# Editing a nanobody against a ChrR-like cupin protein

The target is a ChrR-like cupin domain-containing protein from unclassified Candidatus Rokubacteria, possibly a single domain of it.

Target sequence: MTDTPPSLFVDVAGRPWQERRPGIHWKVLWEEGDRRAVLMRYAPGAAIPRHRHLGDEQIFVLEGSVTDDTGTCTRGNYARRPPGCVHAVVSPGGALVLAIMTGGTEPVETVARDARHR

Starting nanobody, numbered sequentially along the chain: QVQLVESGGGLVQAGGSLRLSCTASGRTLSDYAMAWFRQAPGKERDRVSAIGFTGSDTWYHDSVKGRFTISRDNAKNTVYLQMNSLKPEDTAVYYCAANELGFTASESNYKYWGQGTQVTVSS

This is the structural model for those sequences.
Amino acid sequence: MTDTPPSLFVDVAGRPWQERRPGIHWKVLWEEGDRRAVLMRYAPGAAIPRHRHLGDEQIFVLEGSVTDDTGTCTRGNYARRPPGCVHAVVSPGGALVLAIMTGGTEPVETVARDARHR
Amino acid sequence: QVQLVESGGGLVQAGGSLRLSCTASGRTLSDYAMAWFRQAPGKERDRVSAIGFTGSDTWYHDSVKGRFTISRDNAKNTVYLQMNSLKPEDTAVYYCAANELGFTASESNYKYWGQGTQVTVSS
């Protein structure tokens, strides 16, 4: 007998959606320690407030797009949020996104970058 | 990580009510789904109720449906359990617990636990 873990196959359609934030739902596909993969669904206009990633996040956009202050990731494209990345995310038209992440996030006060005007 | 502290337990007559609170520090509760568990002497710990990240998704054990209400106030970093029509069978230590996956997460996914608060229901 080998001591190798088998492949994990997931019936994604069979997993229930859960509201993670207003307008944002997710399905947890797998979790191990502080690592997880989720399928995220953004309603049009849905947003995640400014936050810091404590670990790495990799995303692939399956439908629509997600935007932060440095760019937009559209269908068929990939983005990486390295540890320490700080951003807010919005999906003006909605999106379906696969995310693989380690650790979590923590909220960040928005005033850190707006020292002079707000 | 997140630290959880329960309060509001005590001695109450059967038919009475209590409201338990669970206040978090260190991290914001909006990143956690929450649950109340209870453990009576000599019994296994059981999940009583659970609530999703925003409060819109909830679950109740059949033994408490219609009597207990879970709620959360993320601005106050607090989760509540309103317990009405209490019965002697509700006597237990009540624990709040947090997980990062959602209100349907298994008990083993609850990584953060409070110290518990005693609820005693006398007849």

All structures and binding outcomes here come from computed models of the complex, not from measurements.

## 1. Positions 27, 101 and 103

Problem: How do R to L at position 27, L to F at 101 and F to L at 103 look for binding?

Solution: Poor; predicted binding deteriorates, and the starting design remains the incumbent. In its CDR1, R27 grazes target T105. In CDR3, L101 rests against target V28 and E31 and hydrogen-bonds through its backbone to W26, while binder F103 engages target Q18. The variant cannot be placed reliably, and no single edit can be blamed.

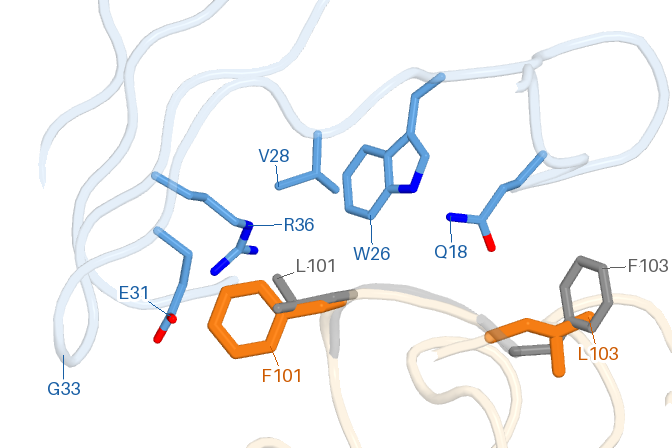
L to F at 101 and F to L at 103, overlaid on the earlier pose near target Q18, W26, V28 and E31, with old side chains gray, new ones orange and target residues blue. Only one of the repeated predictions is pictured each time, with dashes for its possible hydrogen bonds; only those that persist from model to model count as bonds in the text.

## 2. Position 101

Problem: Is binding better after L to F at position 101 alone, or not?

Solution: Not. It is predicted to be worse, so the incumbent stays. The leucine's fit against target V28 and E31 gives way to an uncertain pose. A rigid ring may be awkward there with the rest of the binder as it stands.

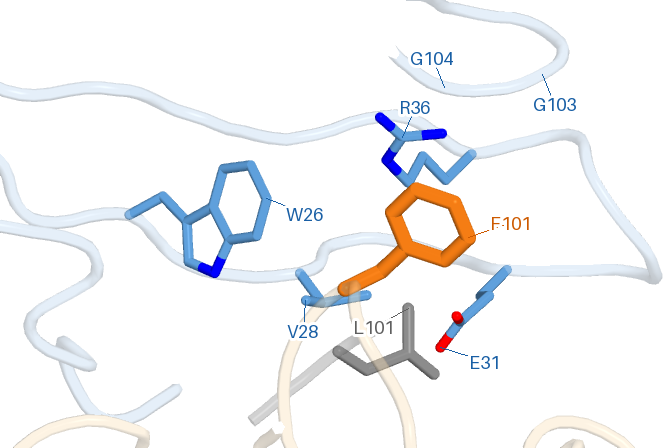
L to F at 101, with target W26, V28, E31 and R36.

## 3. Position 106

Problem: Verdict on S to E at position 106?

Solution: Detrimental in the prediction, and not kept. Binder S106, in CDR3, has no consistent contact with the target, yet the glutamate variant finds no dependable placement. The contacts do not explain this result.

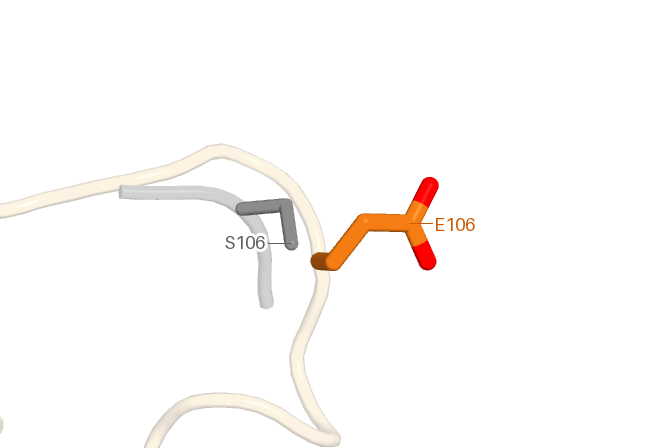
S to E at 106, with no target residue near enough to draw.

## 4. Position 100

Problem: Quick sanity check on E to D at position 100: gain, loss, or wash?

Solution: A predicted gain, and this variant becomes the incumbent. Binder E100, in CDR3, forms a salt bridge with target R36. D100 keeps it and adds a backbone hydrogen bond to the same arginine. Aspartate carries the same charge on a shorter side chain, which may let the loop sit closer.

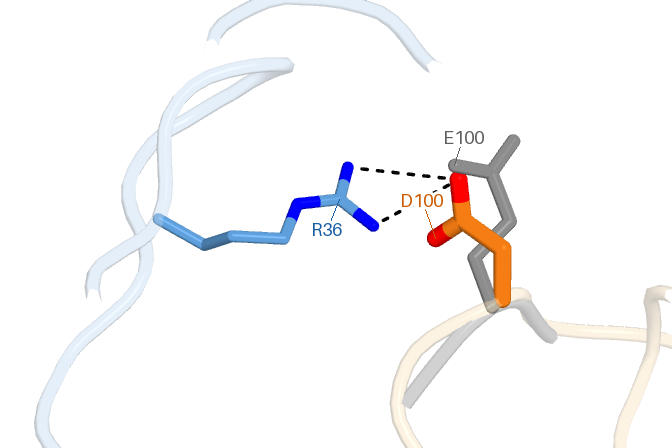
E to D at 100, with target R36.

## 5. Positions 31 and 101

Problem: How do D to W at position 31 and L to F at 101 look for binding?

Solution: Promising: predicted binding improves, and both edits carry forward. In CDR1, D31 gives up its salt bridge with target R20. W31 instead spreads against target R20, I48, H51 and T105 through P107, hydrogen-bonding to R20 and T105. Binder F101 loses the leucine's backbone bond to target W26 and lies against E31, D34 and R36.

The pose shifts. Binder R27 trades its bond to target T105 for one to P107 and a salt bridge with E106, though it nears the like-charged R52. Binder S30 and F103 lose backbone bonds to target R20 and Q18, respectively. The broad tryptophan contact is a plausible source of the gain, but this variant does not isolate it.

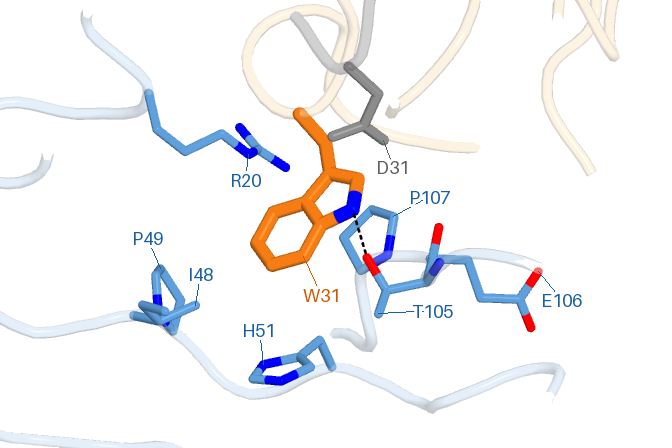
D to W at 31, with target R20, I48, H51, T105, E106 and P107.

## 6. Positions 102, 103 and 111

Problem: Is binding better after G to N at position 102, F to L at 103 and K to R at 111, or not?

Solution: Better, yes, by prediction, and all three CDR3 edits join the incumbent. Binder G102 only skims target Q18, whereas N102 hydrogen-bonds to Q18 and E31 and leans on V28. An amide, both donor and acceptor, suits those polar partners. Binder L103 replaces the ring's contact with target Q18 by a backbone hydrogen bond.

Binder K111 bonds to the backbone of target G103, while R111 merely brushes L54, G104 and T105. Binder Y32 also loses its close fit against target P107. The new bonds may outweigh these losses, but credit belongs to the edits jointly.

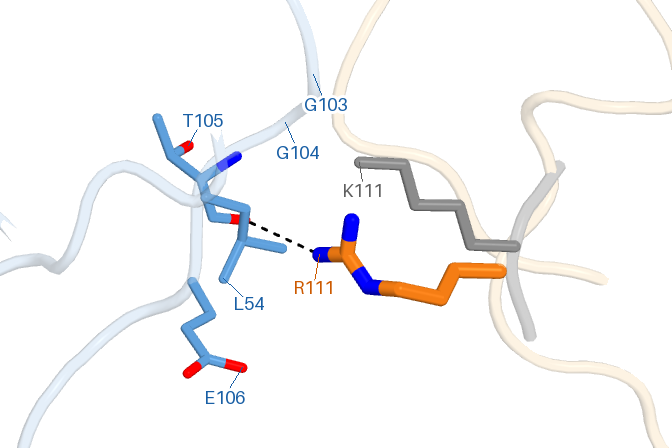
K to R at 111, with target L54, G103, G104 and T105.

## 7. Positions 31, 54 and 102

Problem: Verdict on W to Y at position 31, T to Y at 54 and N to G at 102?

Solution: Strongly detrimental to predicted binding; the incumbent stands. The edits remove the binder's broad W31 contact, the hydrogen bond from CDR2's T54 to target E19, and the N102 bonds to target Q18 and E31. No trustworthy pose emerges, and any of these losses could contribute.

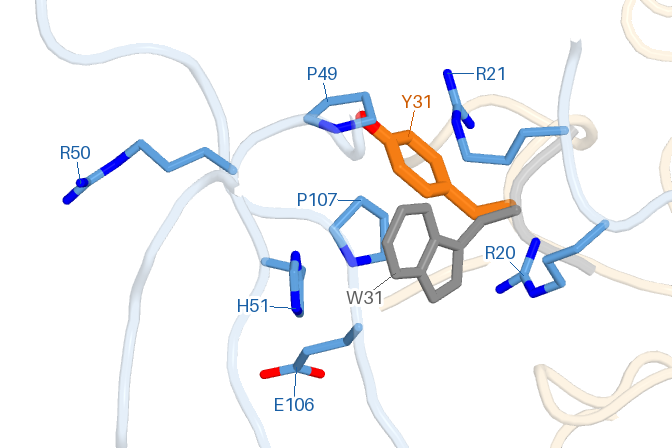
W to Y at 31, overlaid on the earlier pose near target R20, P49, H51 and P107.

## 8. Positions 27, 31 and 101

Problem: Quick sanity check on R to A at position 27, W to Y at 31 and F to K at 101: gain, loss, or wash?

Solution: A large predicted loss, so none is kept. Alanine cannot replace binder R27's salt bridge with target E106, and tyrosine offers less surface than W31. Lysine puts a positive charge where binder F101 lies against target D34, R36, G103 and G104, possibly repelling R36. With the pose unresolved, these explanations remain guesses.

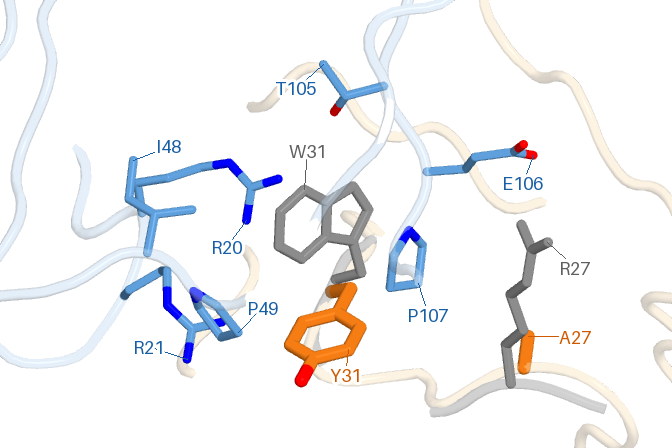
W to Y at 31 and R to A at 27, overlaid on the earlier pose near target R20, I48, E106 and P107.

## 9. Position 53

Problem: How does F to W at position 53 look for binding?

Solution: Very poor; predicted binding deteriorates sharply, and the incumbent holds. Binder F53, in CDR2, nestles against target R20 and W26. W53 keeps no lasting contact, and the binder shifts, taking its R27 away from target R52. The larger ring system probably does not fit where phenylalanine does.

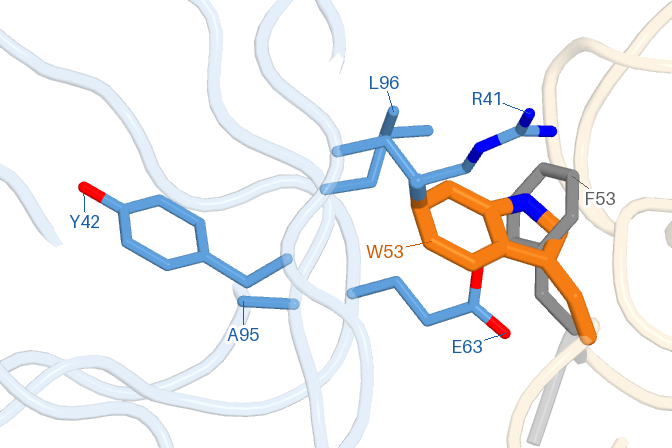
F to W at 53, with the old binder overlaid on the new pose near target R41, Y42, E63 and L96.

## 10. Position 111

Problem: Is binding better after R to Q at position 111, or not?

Solution: Not. It is predicted to be far worse and is dropped. Binder R111 has only glancing contact with target L54, G104 and T105, yet the glutamine variant has no reliable pose. Such light contacts do not explain the loss. Positive charge, shared by the original lysine, may matter here.

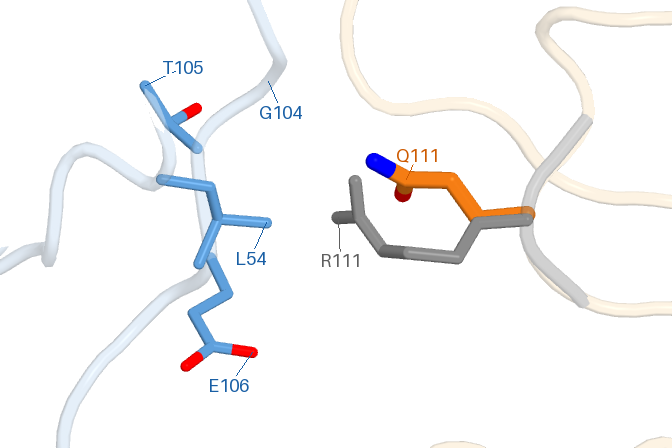
R to Q at 111, overlaid on the earlier pose near target L54, G104, T105 and E106.

## 11. Positions 31, 54 and 101

Problem: Verdict on W to D at position 31, T to S at 54 and F to L at 101?

Solution: Heavily detrimental as modelled; the incumbent is unchanged. Two edits restore starting residues, removing the binder's aromatic surfaces near target I48 and H51 and near D34 and R36. Serine keeps a hydroxyl but lacks the methyl of binder T54, which sits against target E19 and R21. The placement is uncertain, and the effects cannot be separated.

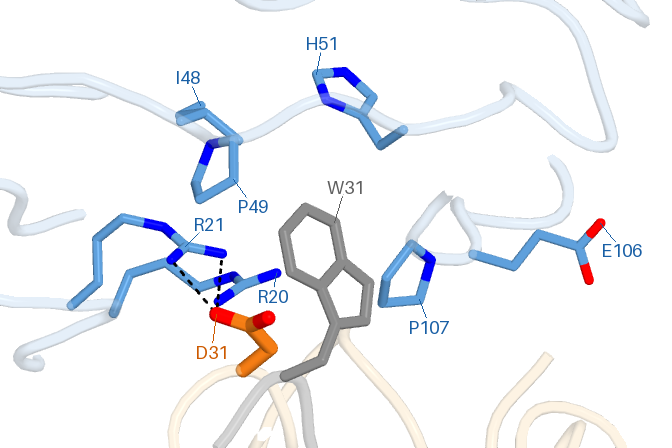
W to D at 31, with target R20, I48, H51 and P107.

## 12. Positions 54 and 56

Problem: Quick sanity check on T to M at position 54 and S to Y at 56: gain, loss, or wash?

Solution: A steep predicted loss, and neither edit stays. Binder T54 and S56 both hydrogen-bond to target E19, and the variant settles into no clear pose. Methionine has no hydroxyl, and tyrosine holds its own much farther out, so the pair may be unable to grip the carboxylate.

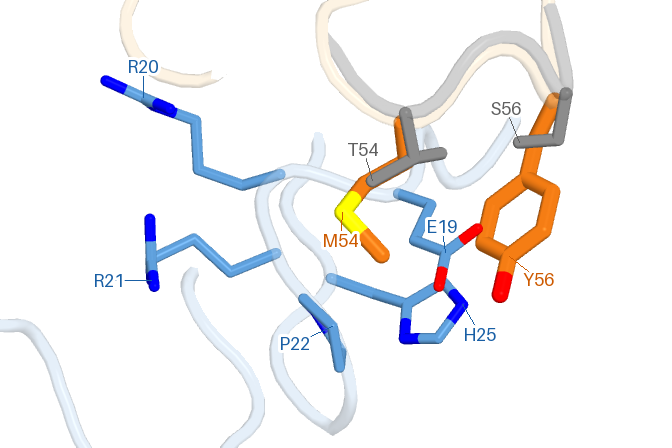
T to M at 54 and S to Y at 56, overlaid on the earlier pose near target E19, R21 and P22.

## 13. Positions 32, 100 and 112

Problem: How do Y to G at position 32, D to W at 100 and Y to I at 112 look for binding?

Solution: Very poor; computed binding falls a long way, leaving the incumbent in place. Both binder tyrosines lie lightly near target E106. Binder D100 does more, forming a salt bridge with target R36 and hydrogen bonds to T105. A bulky, neutral tryptophan cannot form that bridge. This may account for the unreliable pose, though the other edits could also disturb the loops.

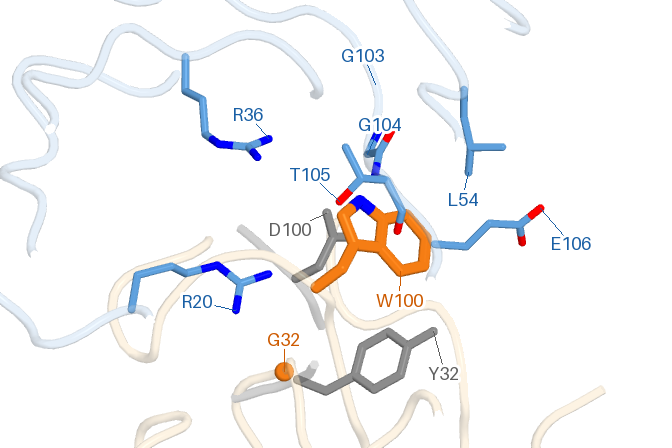
D to W at 100 and Y to G at 32, overlaid on the earlier pose near target R20, R36, T105 and E106.

## 14. Position 31

Problem: Is binding better after W to R at position 31, or not?

Solution: Not. The prediction is much worse, and tryptophan stays. Binder W31 covers target I48, P49, H51 and T105 through P107, whereas the arginine variant cannot be positioned with confidence. This patch seems to favor a broad, flat ring, and a positive charge beside target R20 may add to the cost.

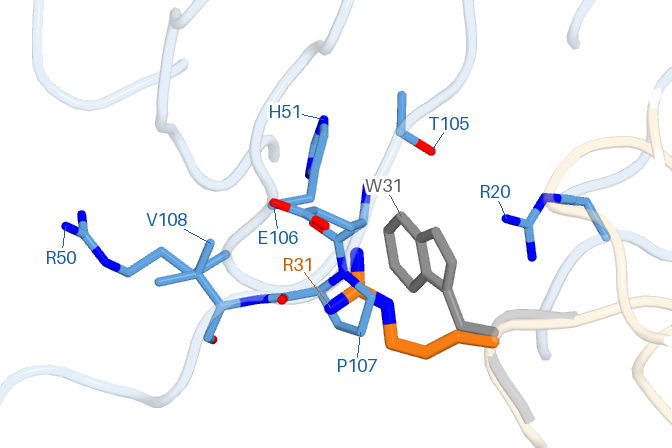
W to R at 31, overlaid on the earlier pose near target R20, H51, T105 and P107.

## 15. Position 100

Problem: Verdict on D to E at position 100?

Solution: Markedly detrimental in the model, so aspartate remains. Binder D100 engages target R36, G104 and T105, while E100 ends up against W17 in a shifted pose. Binder W31 and D57 lose bonds to the backbones of target T105 and E19, respectively, and binder T54 leaves target R21. As the charge is unchanged, side-chain length appears to matter, in agreement with variant 4.

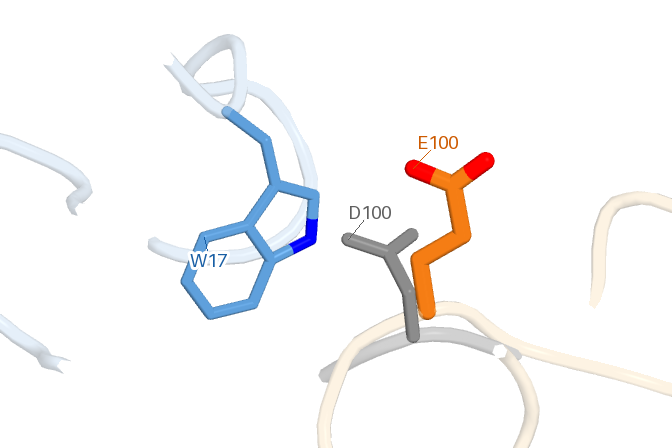
D to E at 100, with the old binder overlaid on the new pose near target W17.

## The best design

Variant 6 is the best overall, with a confidently modelled interface and far better predicted binding than the start. It carries D to W at position 31, E to D at 100, L to F at 101, G to N at 102, F to L at 103 and K to R at 111.

Final sequence: QVQLVESGGGLVQAGGSLRLSCTASGRTLSWYAMAWFRQAPGKERDRVSAIGFTGSDTWYHDSVKGRFTISRDNAKNTVYLQMNSLKPEDTAVYYCAANDFNLTASESNYRYWGQGTQVTVSS

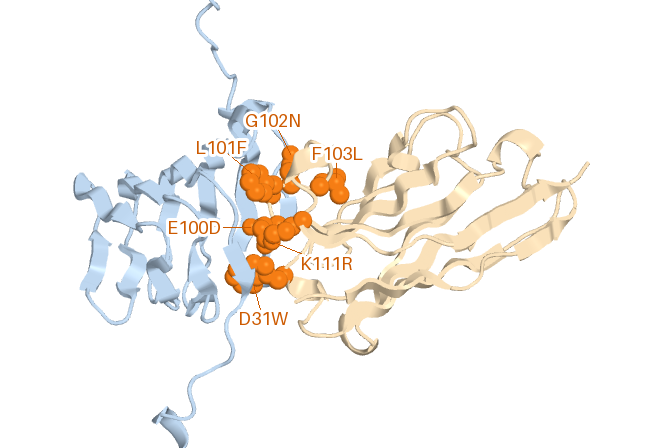
The whole final complex, with the target pale blue, the binder pale orange and side chains that differ from the start as orange spheres.

## What this target wants

In the binder's CDR1, the predictions favor tryptophan at 31, spanning target I48, H51 and P107, with R27 paired to target E106. In CDR2, they favor phenylalanine at 53 against target R20 and W26, and small hydroxyl-bearing residues at 54 and 56 for target E19.

In CDR3, they favor a short acid at 100 for target R36, and a positive residue at 111. An amide at 102, bridging target Q18 and E31, succeeds as part of a group of edits, as does L103. F101 looks dependent on context, losing alone but gaining alongside W31 once D100 is present.

The predictions disfavor lengthening binder D100, enlarging F53, putting arginine at 31 or glutamine at 111, and adding bulk at 54 and 56 together. Glutamate at 106 also loses in the starting design, a reminder that a position with little target contact is not necessarily free to change.